# Mutating an antibody Fv against a Cohaesibacter Hpt domain protein

The target is an Hpt domain-containing protein from Cohaesibacter, or possibly one domain of it. Its site is mostly helical and mixes charged and hydrophobic side chains, with a methionine and an aspartate contributed by a loop.

Target sequence: MAEADGDVIDLSHLDRQTMGDVSLQVEVLKLFAQQIQGKAEGLDAGRSDLRDFAHSIKGAARGIGALRVARAAEALEQCEGDAAALIEALKQEMRLAVVEVETILAARGAGV

Starting Fv: VH: EVQLVESGGGLVKPGGSLKLSCAASGFTFSFFSMSWVRQTPEKRLEWVAMIMAPKDKGYYPDSVKGRFTISRDNAKNTLYLQMSSLRSEDTAMYYCARSDIEYYFDYWGQGTLVTVSS VL: DIQMTQSPASQSASLGESVTITCLASQTINIELAWYQQKPGKSPQLLIYAANDLADGVPSRFSGSGSGTKFSFKISSLQAEDFVSYYCQQYYDTPYTFGGGTKLEIK

Structure prediction before any mutation:
């Protein structure tokens, strides 16, 4: 259930991780969006550290409940061949996550 | 390297108080959540307190709530546990432990022993 | 509270064998389970997080699996240093709770 193809950001997960502290949720969402945008810019098939790079994206995503990003990053981390399609799938999920974070922040009056 | 060093343990009578300290080094202390985890003489592990970064609010299980207070001094890279109204079942090795937003503990100190005995 | 039932409490095995340790959660914890090793006289050390991710520097003979309520920890090709204690821990929700531990003894 919690690992299903579902919400871009799992808000119940985020709430548990932040102990229901709304101001902390806003802070971690802002940091995640900045981090993911920067990592998306550096994500390409030519990286010699692609596996480690995907691993770091997976960890950041799991921490805040971006489970779709985490699954796409895991698929890339485990890839043993041509990664091009998996890189594009991950970039798409990262973009959707940033948009969803911005939507959540705006709804809370904490826009970028 | 990440290091966590606990101190302040000792022998105390029931109803007494102790304050434990944990000196942190090798990482940016203020970015991490910190916990106290204890191990009883029967070797059971129990989480007893957590303080989140960047908030100073402590979280506790019912067994110690109201008796234990976790705090931190980010300028001194030090975590504290103020224990009061101590009971014999509080006898344990007390560990300082580090986490981020996911609350598994990636680094632990060596522990400091607290013995509550009449 | 989420109860973690770890089994067996103790296990004997020989060098080179494999062993499996189980933790059962009283409710779903998704994949938010960690495994720790504790050598006598030392603090616990993280081996596995997120049910199956090895912590840095952990040998590949250690592995984990499971999701939801049932989790397994396996050591393949037991080495002498592996005959120590192991604990699971859920970090899904407070209070964060540990299994009762498994002491692994050389036969």
């Amino acid at each position: 259930m919690a690992e299903a193809d579902g919400d871009v950001i799992d808000l119940s997960h985020l709430d548990r991780q932040t102990m229901g502290d709304v101001s902390l949720q806003v802070e971690v969402l802002k940091l995640f969006a900045q981090q993911i945008q920067g990592k998306a810019e550096g994500l390409d098939a030519g990286r010699s550290d692609l596996r480690d790079f995907a691993h770091s994206i997976k960890g950041a995503a799991r921490g805040i409940g971006a489970l779709r990003v985490a699954r796409a990053a895991e698929a890339l981390e485990q890839c043993e061949g041509d990664a091009a399609a998996l890189i594009e799938a991950l970039k798409q999920e990262m973009r959707l996550a940033v948009v969803e974070v911005e939507t959540i922040l705006a709804a809370r009056g904490a826009g970028v | 390297e990440v290091q966590l060093v606990e101190s302040g343990g000792g022998l105390v009578k029931p109803g007494g108080s102790l304050k434990l300290s944990c000196a942190a080094s090798g990482f940016t202390f203020s970015f991490f959540s910190m916990s106290w985890v204890r191990q009883t003489p029967e070797k059971r592990l129990e989480w007893v307190a957590m303080i989140m970064a960047p908030k100073d609010k402590g979280y506790y299980p019912d067994s110690v709530k109201g008796r234990f207070t976790i705090s931190r001094d980010n300028a001194k890279n030090t975590l504290y546990l103020q224990m009061s109204s101590l009971r014999s079942e509080d006898t344990a090795m007390y560990y300082c432990a580090r986490s981020d937003i996911e609350y598994y503990f990636d680094y632990w100190g060596q522990g400091t022993l607290v013995t509550v005995s009449s | 509270d989420i109860q973690m039932t770890q089994s067996p409490a103790s296990q004997s095995a020989s060098l080179g064998e494999s062993v499996t340790i189980t933790c059962l959660a009283s409710q779903t914890i998704n994949i938010e389970l960690a495994w720790y090793q504790q050598k006598p006289g030392k603090s616990p050390q993280l081996l596995i997080y997120a049910a199956n991710d090895l912590a840095d520097g952990v040998p590949s003979r250690f592995s984990g699996s499971g999701s939801g309520t049932k989790f397994s920890f396996k050591i393949s090709s037991l080495q002498a240093e592996d005959f120590v204690s192991y604990y699971c821990q859920q970090y899904y929700d407070t209070p964060y709770t540990f299994g009762g531990g498994t002491k692994l003894e050389i036969k």

Binder residues are labelled heavy or light, and all others belong to the target. Numbering runs sequentially along each chain, not by an antibody scheme. Every structure and every effect on binding is a computational prediction, not a measurement.

## 1. Heavy 31, 52 and 101, light 94

Heavy p.Phe31Ser, p.Met52Phe and p.Ile101Val with light p.Thr94Ser are predicted to render the binder more potent.

Heavy Phe52 keeps the methionine's contacts with Met19 and Leu24 but loses Thr18. Heavy Val101 retains the backbone hydrogen bond to Gln17 while giving up packing against Gln17 and Val28. Light Ser94 stays against Met19, and heavy position 31 remains outside the interface. Heavy Lys57 and Tyr59 gain polar contacts with Asp21, while light Glu32 loses its salt bridge to Arg16. No single mutation can be credited, and all four carry forward.

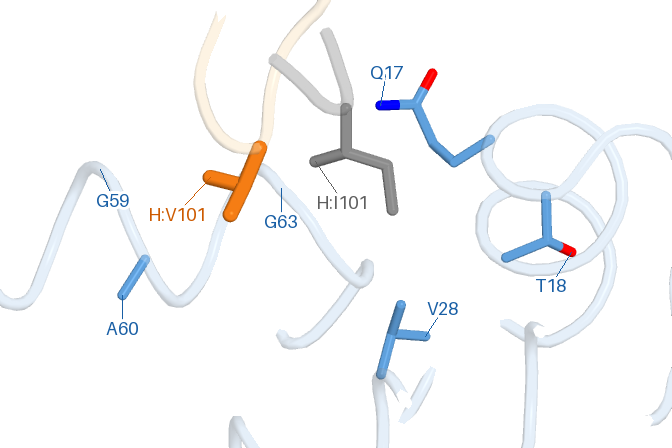
Heavy p.Ile101Val is shown with the old side chain gray, the new one orange, and target residues including Gln17, Val28 and Gly63 blue. The close-ups each come from a single predicted structure, whose polar contacts are dashed; the discussion ignores those that don't recur across predictions.

## 2. Light 96

As long as light p.Tyr96Asn is included, the binder is expected to underperform the best design so far.

The tyrosine rests against Met19, whereas asparagine finds no lasting contact. Aromatic rings pair well with methionine, so losing that cover probably explains the decline. Tyrosine stays.

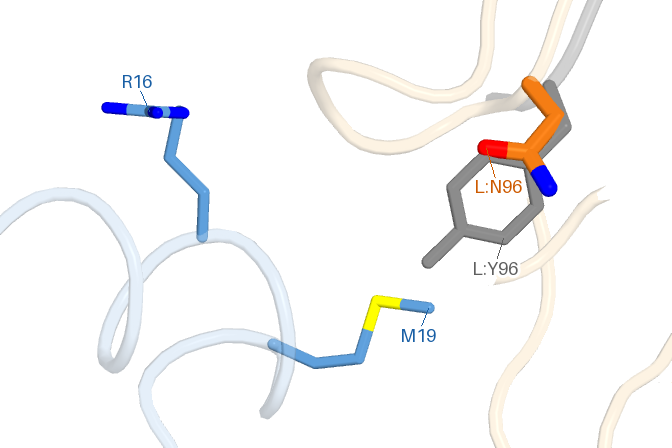
Light p.Tyr96Asn is shown with target Arg16 and Met19.

## 3. Heavy 54

With heavy p.Pro54Leu in place, predicted binding is stronger than for the best design so far.

Proline touches Leu24 and Glu27, while leucine lies across Glu27, Val28 and Leu31. Its longer, branched side chain plausibly fits this largely hydrophobic helix surface better. Heavy Phe52 also picks up Thr18, although heavy Lys57 loses its salt bridge to Asp21. Leucine carries forward.

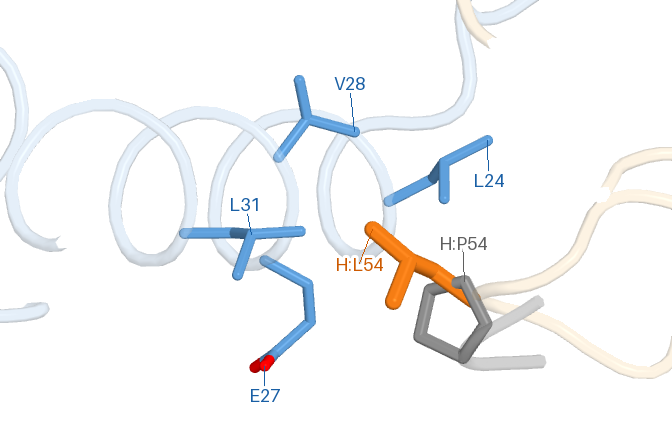
Heavy p.Pro54Leu is shown with target Leu24, Glu27, Val28 and Leu31.

## 4. Heavy 54 and 103, light 94

The computed effect of heavy p.Leu54Phe and p.Tyr103Lys with light p.Ser94Arg is strongly unfavorable.

Heavy Phe54 keeps leucine's partners and adds Leu24, and light Arg94 still meets Met19. Heavy Lys103, however, only grazes Gln17, where tyrosine both packs and bonds to the backbone. That loss, or a charge placed beside hydrophobic Met19, may be responsible. The variant is dropped.

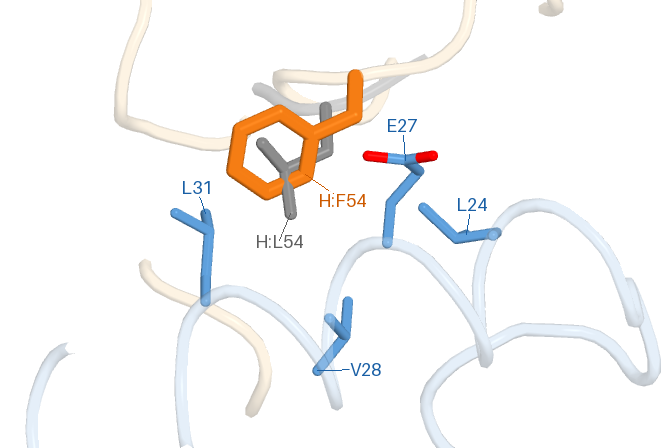
Heavy p.Leu54Phe is shown with target Leu24, Glu27, Val28 and Leu31.

## 5. Heavy 52, light 93 and 94

Relative to the best design so far, heavy p.Phe52Tyr with light p.Asp93Trp and p.Ser94Tyr makes a much poorer predicted binder.

Heavy Tyr52 gains a hydrogen bond to the Gln17 backbone but leaves Thr18 and Met19. Light Trp93 keeps Arg16 and adds Met19, which light Tyr94 also touches. Two larger rings may crowd this loop, although the contacts do not settle the cause. None is kept.

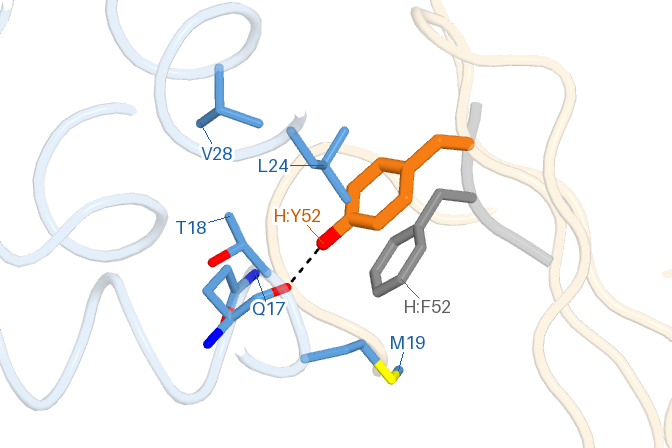
Heavy p.Phe52Tyr is shown with target Gln17, Thr18, Met19 and Leu24.

## 6. Heavy 102, light 30 and 96

Heavy p.Glu102Asp with light p.Asn30Leu and p.Tyr96Val renders the modelled binder far less potent.

The shorter heavy Asp102 leaves Arg62 and hydrogen-bonds to Gln17. Light Val96 loses Met19, as asparagine does in variant 2, suggesting that a small hydrophobic group cannot match the ring's reach. Light position 30 only brushes Arg16 either way. The set is discarded.

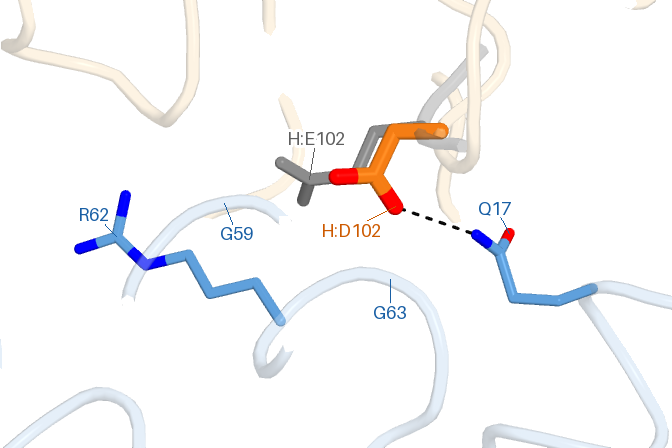
Heavy p.Glu102Asp is shown with target Gln17, Gly59, Arg62 and Gly63.

## 7. Heavy 52, 54 and 103, light 30

With heavy p.Phe52Tyr, p.Leu54Pro and p.Tyr103Gly and light p.Asn30Asp included, the binder is predicted to trail the best design so far.

Heavy Tyr52 adds a hydrogen bond to the Gln17 backbone, and heavy Pro54 here reaches all of leucine's partners, so contact alone does not distinguish those two side chains. Heavy Gly103 bonds to Gln17 through its backbone but has no ring to lay against it, a possible cost. Light Asp30 makes no lasting contact, and light Tyr92 loses a hydrogen bond to Arg16. Nothing carries forward.

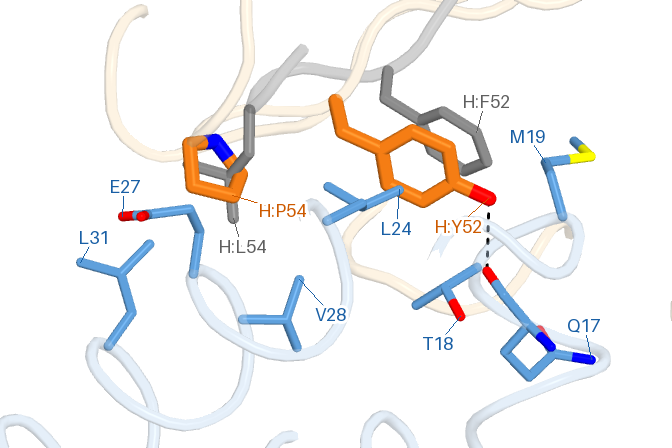
Heavy p.Phe52Tyr and p.Leu54Pro are shown with target Gln17, Met19, Leu24, Val28 and Leu31.

## 8. Heavy 103 and 104, light 30

With heavy p.Tyr103Gly and p.Tyr104Phe and light p.Asn30Asp in place, computed binding is weaker than for the best design so far.

Heavy Gly103 scarcely reaches Gln17, and neither heavy Phe104 nor light Asp30 engages the target. The backbones of light Tyr91 and Tyr92 gain hydrogen bonds to Gln17, apparently too little to offset the missing ring. The variant is set aside.

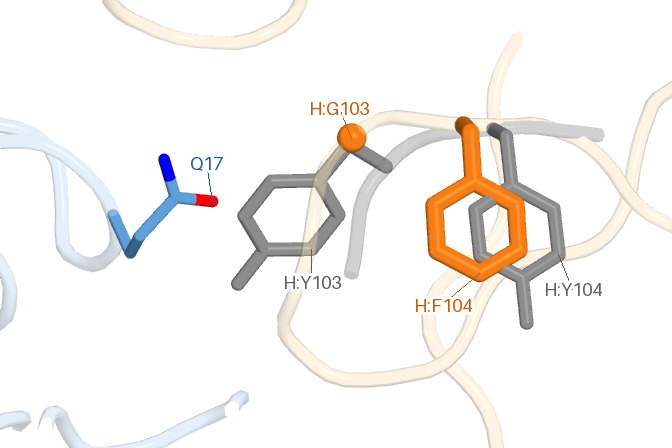
Heavy p.Tyr103Gly and p.Tyr104Phe are shown with target Gln17.

## 9. Heavy 102, light 31, 92 and 96

For heavy p.Glu102Ala with light p.Ile31Asp, p.Tyr92Trp and p.Tyr96Ser, the prediction is highly unfavorable.

Light Asp31 gains a salt bridge to Arg62, but light Asp53 loses its own and heavy Ala102 falls short of that arginine. Light Trp92 stays against Arg16 without tyrosine's side-chain hydrogen bond, and light Ser96 loses Met19. These losses probably outweigh the new charge pair, and none of the mutations is retained.

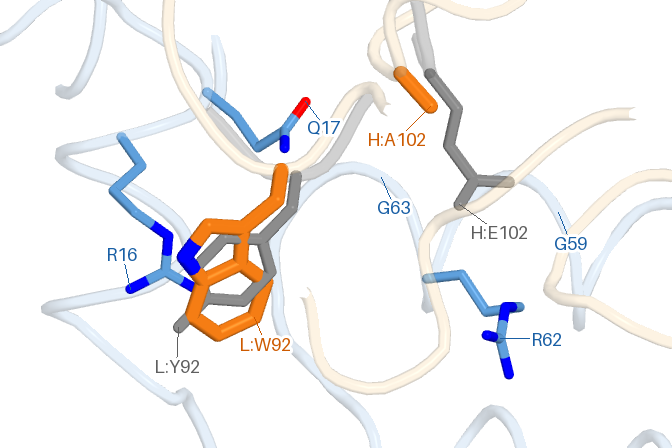
Light p.Tyr92Trp and heavy p.Glu102Ala are shown with target Arg16, Gln17 and Arg62.

## 10. Heavy 33 and 99, light 52

Relative to the best design so far, heavy p.Ser33Asn and p.Ser99Val with light p.Asn52Asp make a better predicted binder.

None of these positions holds a target contact before or after, so the effect is probably indirect. In CDR-H3, heavy Glu102 gains a salt bridge to Arg62 and contact with Gly59, heavy Val101 shifts from Gly63 to Gly59, and heavy Tyr103 loses its bond to the Gln17 backbone. A repositioned loop may therefore favor the charge pair. All three carry forward.

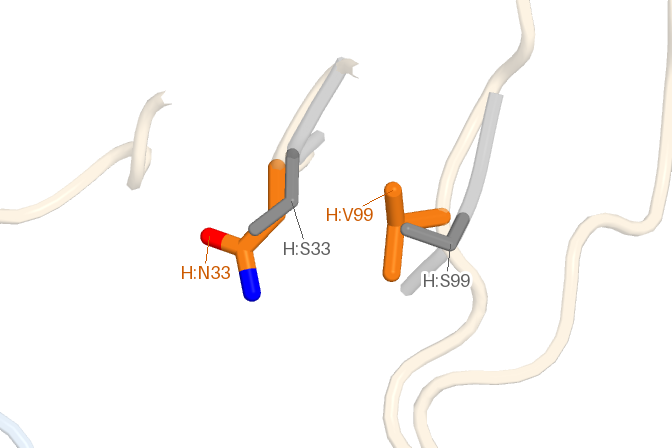
Heavy p.Ser33Asn and p.Ser99Val are shown with no target residue near enough to draw.

## 11. Heavy 102

Heavy p.Glu102Tyr is predicted to render the binder far less potent.

Tyrosine still lies against Gly59 and Arg62, but a neutral ring cannot form glutamate's salt bridge. Heavy Leu54, Val101 and Tyr103 also lose some packing. Because the mutation stands alone, it points to a need for the acid here, with added bulk a possible further cost. Glutamate stays.

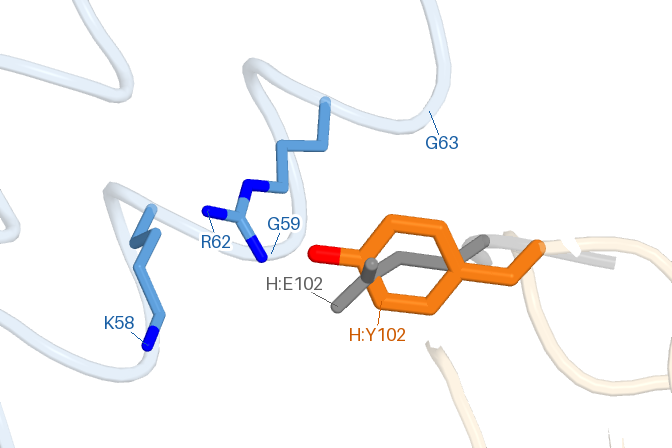
Heavy p.Glu102Tyr is shown with target Lys58, Gly59, Arg62 and Gly63.

## 12. Heavy 52, 54 and 55, light 49

Carrying heavy p.Phe52Ile, p.Leu54Pro and p.Lys55Asn with light p.Tyr49Asn, the binder is expected to fall far behind the best design so far.

Heavy Ile52 loses Thr18, and heavy Pro54 loses Val28. The short, neutral heavy Asn55 gives up lysine's salt bridge to Asp21 and hydrogen bond to Ser23, while light Asn49 no longer bonds to His55. The salt bridge from heavy Glu102 to Arg62 also disappears. Any of these losses could contribute, and the variant is dropped.

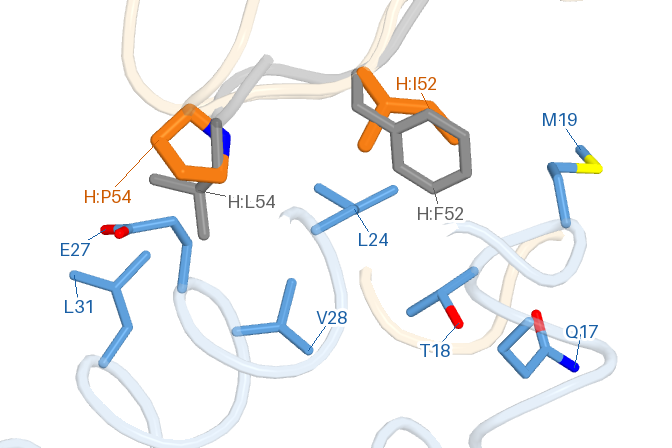
Heavy p.Leu54Pro and p.Phe52Ile are shown with target Thr18, Met19, Leu24, Val28 and Leu31.

## 13. Heavy 54 and 57, light 92

With heavy p.Leu54Pro and p.Lys57Tyr and light p.Tyr92Thr in place, modelled binding is much weaker than for the best design so far.

Heavy Pro54 trades Val28 and Leu31 for Leu24. Heavy Tyr57 gains a hydrogen bond to Asp21, but heavy Lys55 loses its salt bridge there, plausibly a poor exchange. Light Thr92 keeps the backbone bonds to Arg16 and Gln17 but lacks the side-chain bond to Arg16. None is kept.

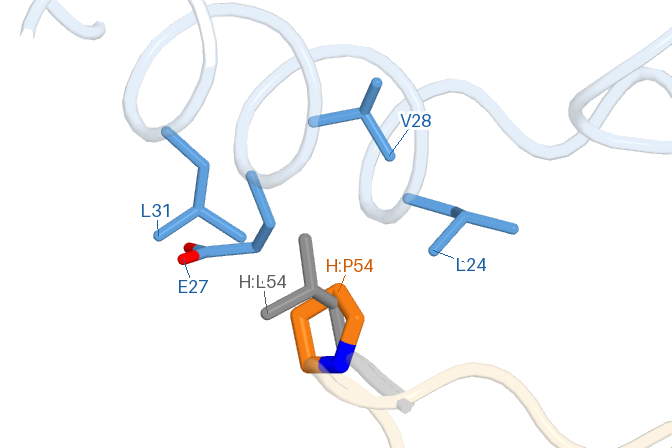
Heavy p.Leu54Pro is shown with target Leu24, Glu27, Val28 and Leu31.

## 14. Heavy 52 and 103, light 91 and 94

Heavy p.Phe52Gly and p.Tyr103Asn with light p.Tyr91Arg and p.Ser94Arg are computed to be very unfavorable.

Heavy Gly52 removes the ring that covers Thr18, Met19 and Leu24, probably leaving a gap. Heavy Asn103 replaces packing against Gln17 and Gly63 with a hydrogen bond to Gln17, while light Arg91 loses the backbone bond to that glutamine. Light Arg94 again puts a charge beside Met19. The set is discarded.

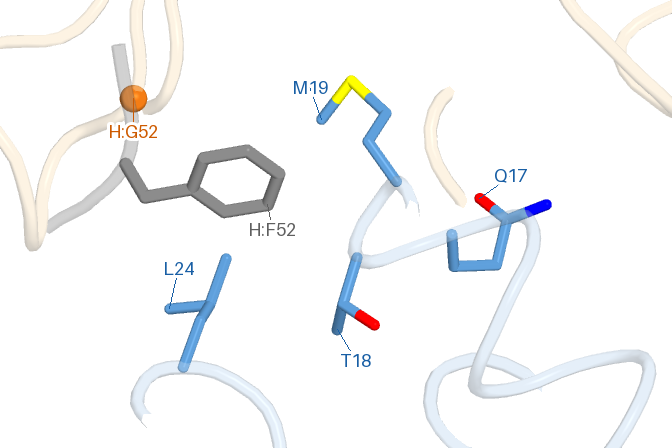
Heavy p.Phe52Gly is shown with target Gln17, Thr18, Met19 and Leu24.

## 15. Heavy 59 and 102, light 96

Compared with the best design so far, heavy p.Tyr59Phe and p.Glu102Tyr with light p.Tyr96Trp give a far poorer predicted binder.

Heavy Phe59 and light Trp96 both keep Met19 but lose hydrogen bonds, to Asp21 and Gln17 respectively. Heavy Tyr102 bonds to the Gly59 backbone and forfeits the Arg62 salt bridge. That mutation is very costly alone in variant 11, so the effect of the other two remains open. Nothing carries forward.

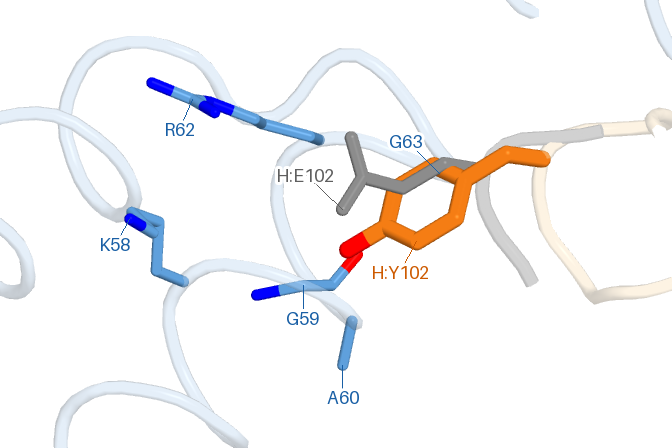
Heavy p.Glu102Tyr is shown with target Gly59, Ala60, Arg62 and Gly63.

## 16. Light 32, 49 and 96

Light p.Glu32Tyr, p.Tyr49Gln and p.Tyr96Asp are predicted to leave the binder much less potent.

Light Tyr32 rests against His13 without glutamate's hydrogen bonds to His13 and Gln17. Light Gln49 loses His55, and light Asp96 loses both Gln17 and Met19. Light Asp93 gains a salt bridge to Arg16, but light Asp52 approaches the like-charged Glu74. The lost bonds and packing probably dominate, and the variant is dropped.

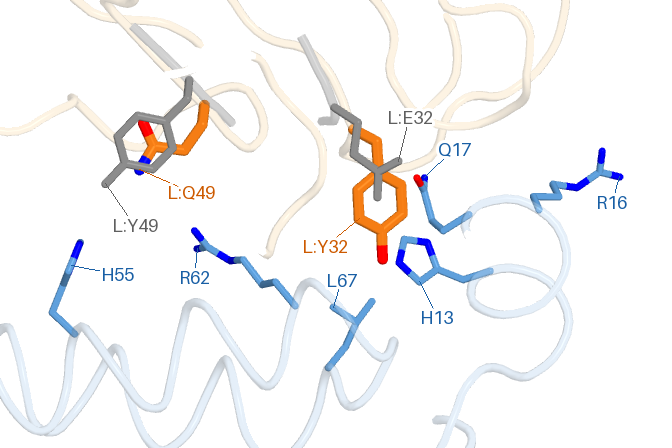
Light p.Glu32Tyr and p.Tyr49Gln are shown with target His13, Gln17 and His55.

## The resulting design

Variant 10 is the best overall, with a confidently modelled interface and far better predicted binding than the start. It carries heavy p.Phe31Ser, p.Ser33Asn, p.Met52Phe, p.Pro54Leu, p.Ser99Val and p.Ile101Val, plus light p.Asn52Asp and p.Thr94Ser.

Final Fv: VH: EVQLVESGGGLVKPGGSLKLSCAASGFTFSSFNMSWVRQTPEKRLEWVAMIFALKDKGYYPDSVKGRFTISRDNAKNTLYLQMSSLRSEDTAMYYCARVDVEYYFDYWGQGTLVTVSS VL: DIQMTQSPASQSASLGESVTITCLASQTINIELAWYQQKPGKSPQLLIYAADDLADGVPSRFSGSGSGTKFSFKISSLQAEDFVSYYCQQYYDSPYTFGGGTKLEIK

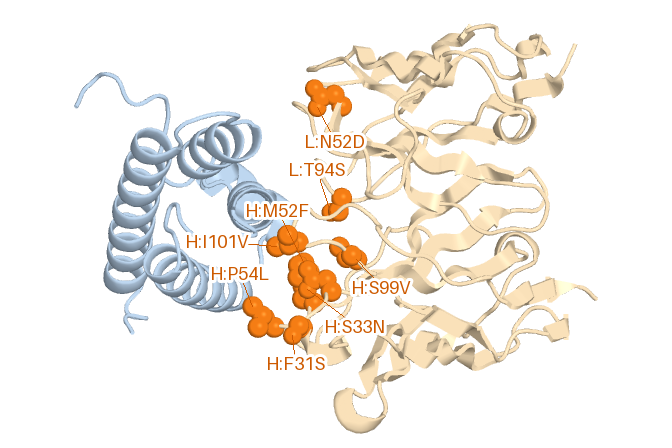
The whole complex is shown with the target pale blue, the binder pale orange, and side chains that differ from the start as orange spheres.

## What this target wants from a binder

The predictions most clearly favor three residues tested by single mutations: leucine at heavy 54 against Val28 and Leu31, glutamate at heavy 102 paired with Arg62, and tyrosine at light 96 against Met19.

Evidence elsewhere comes from combined mutations and is less certain. It favors aromatic cover from heavy Phe52 over Met19 and Leu24, heavy Tyr103 against Gln17, and light Tyr92 against Arg16. Around these sit polar partners: heavy Lys55 and Tyr59 for Asp21, light Glu32 for His13 and Gln17, and light Tyr49 for His55. Light Asp53 pairs with Lys58 and Arg62 but is never varied. Positions that do not touch the target can also help, perhaps by shaping CDR-H3.

The predictions disfavor small side chains at light 96, proline at heavy 54 and tyrosine at heavy 102. More tentatively, they argue against removing the rings at heavy 52 and 103 or placing bulky residues at light 94. An added hydrogen bond or salt bridge seldom appears to help when established contacts are lost in exchange.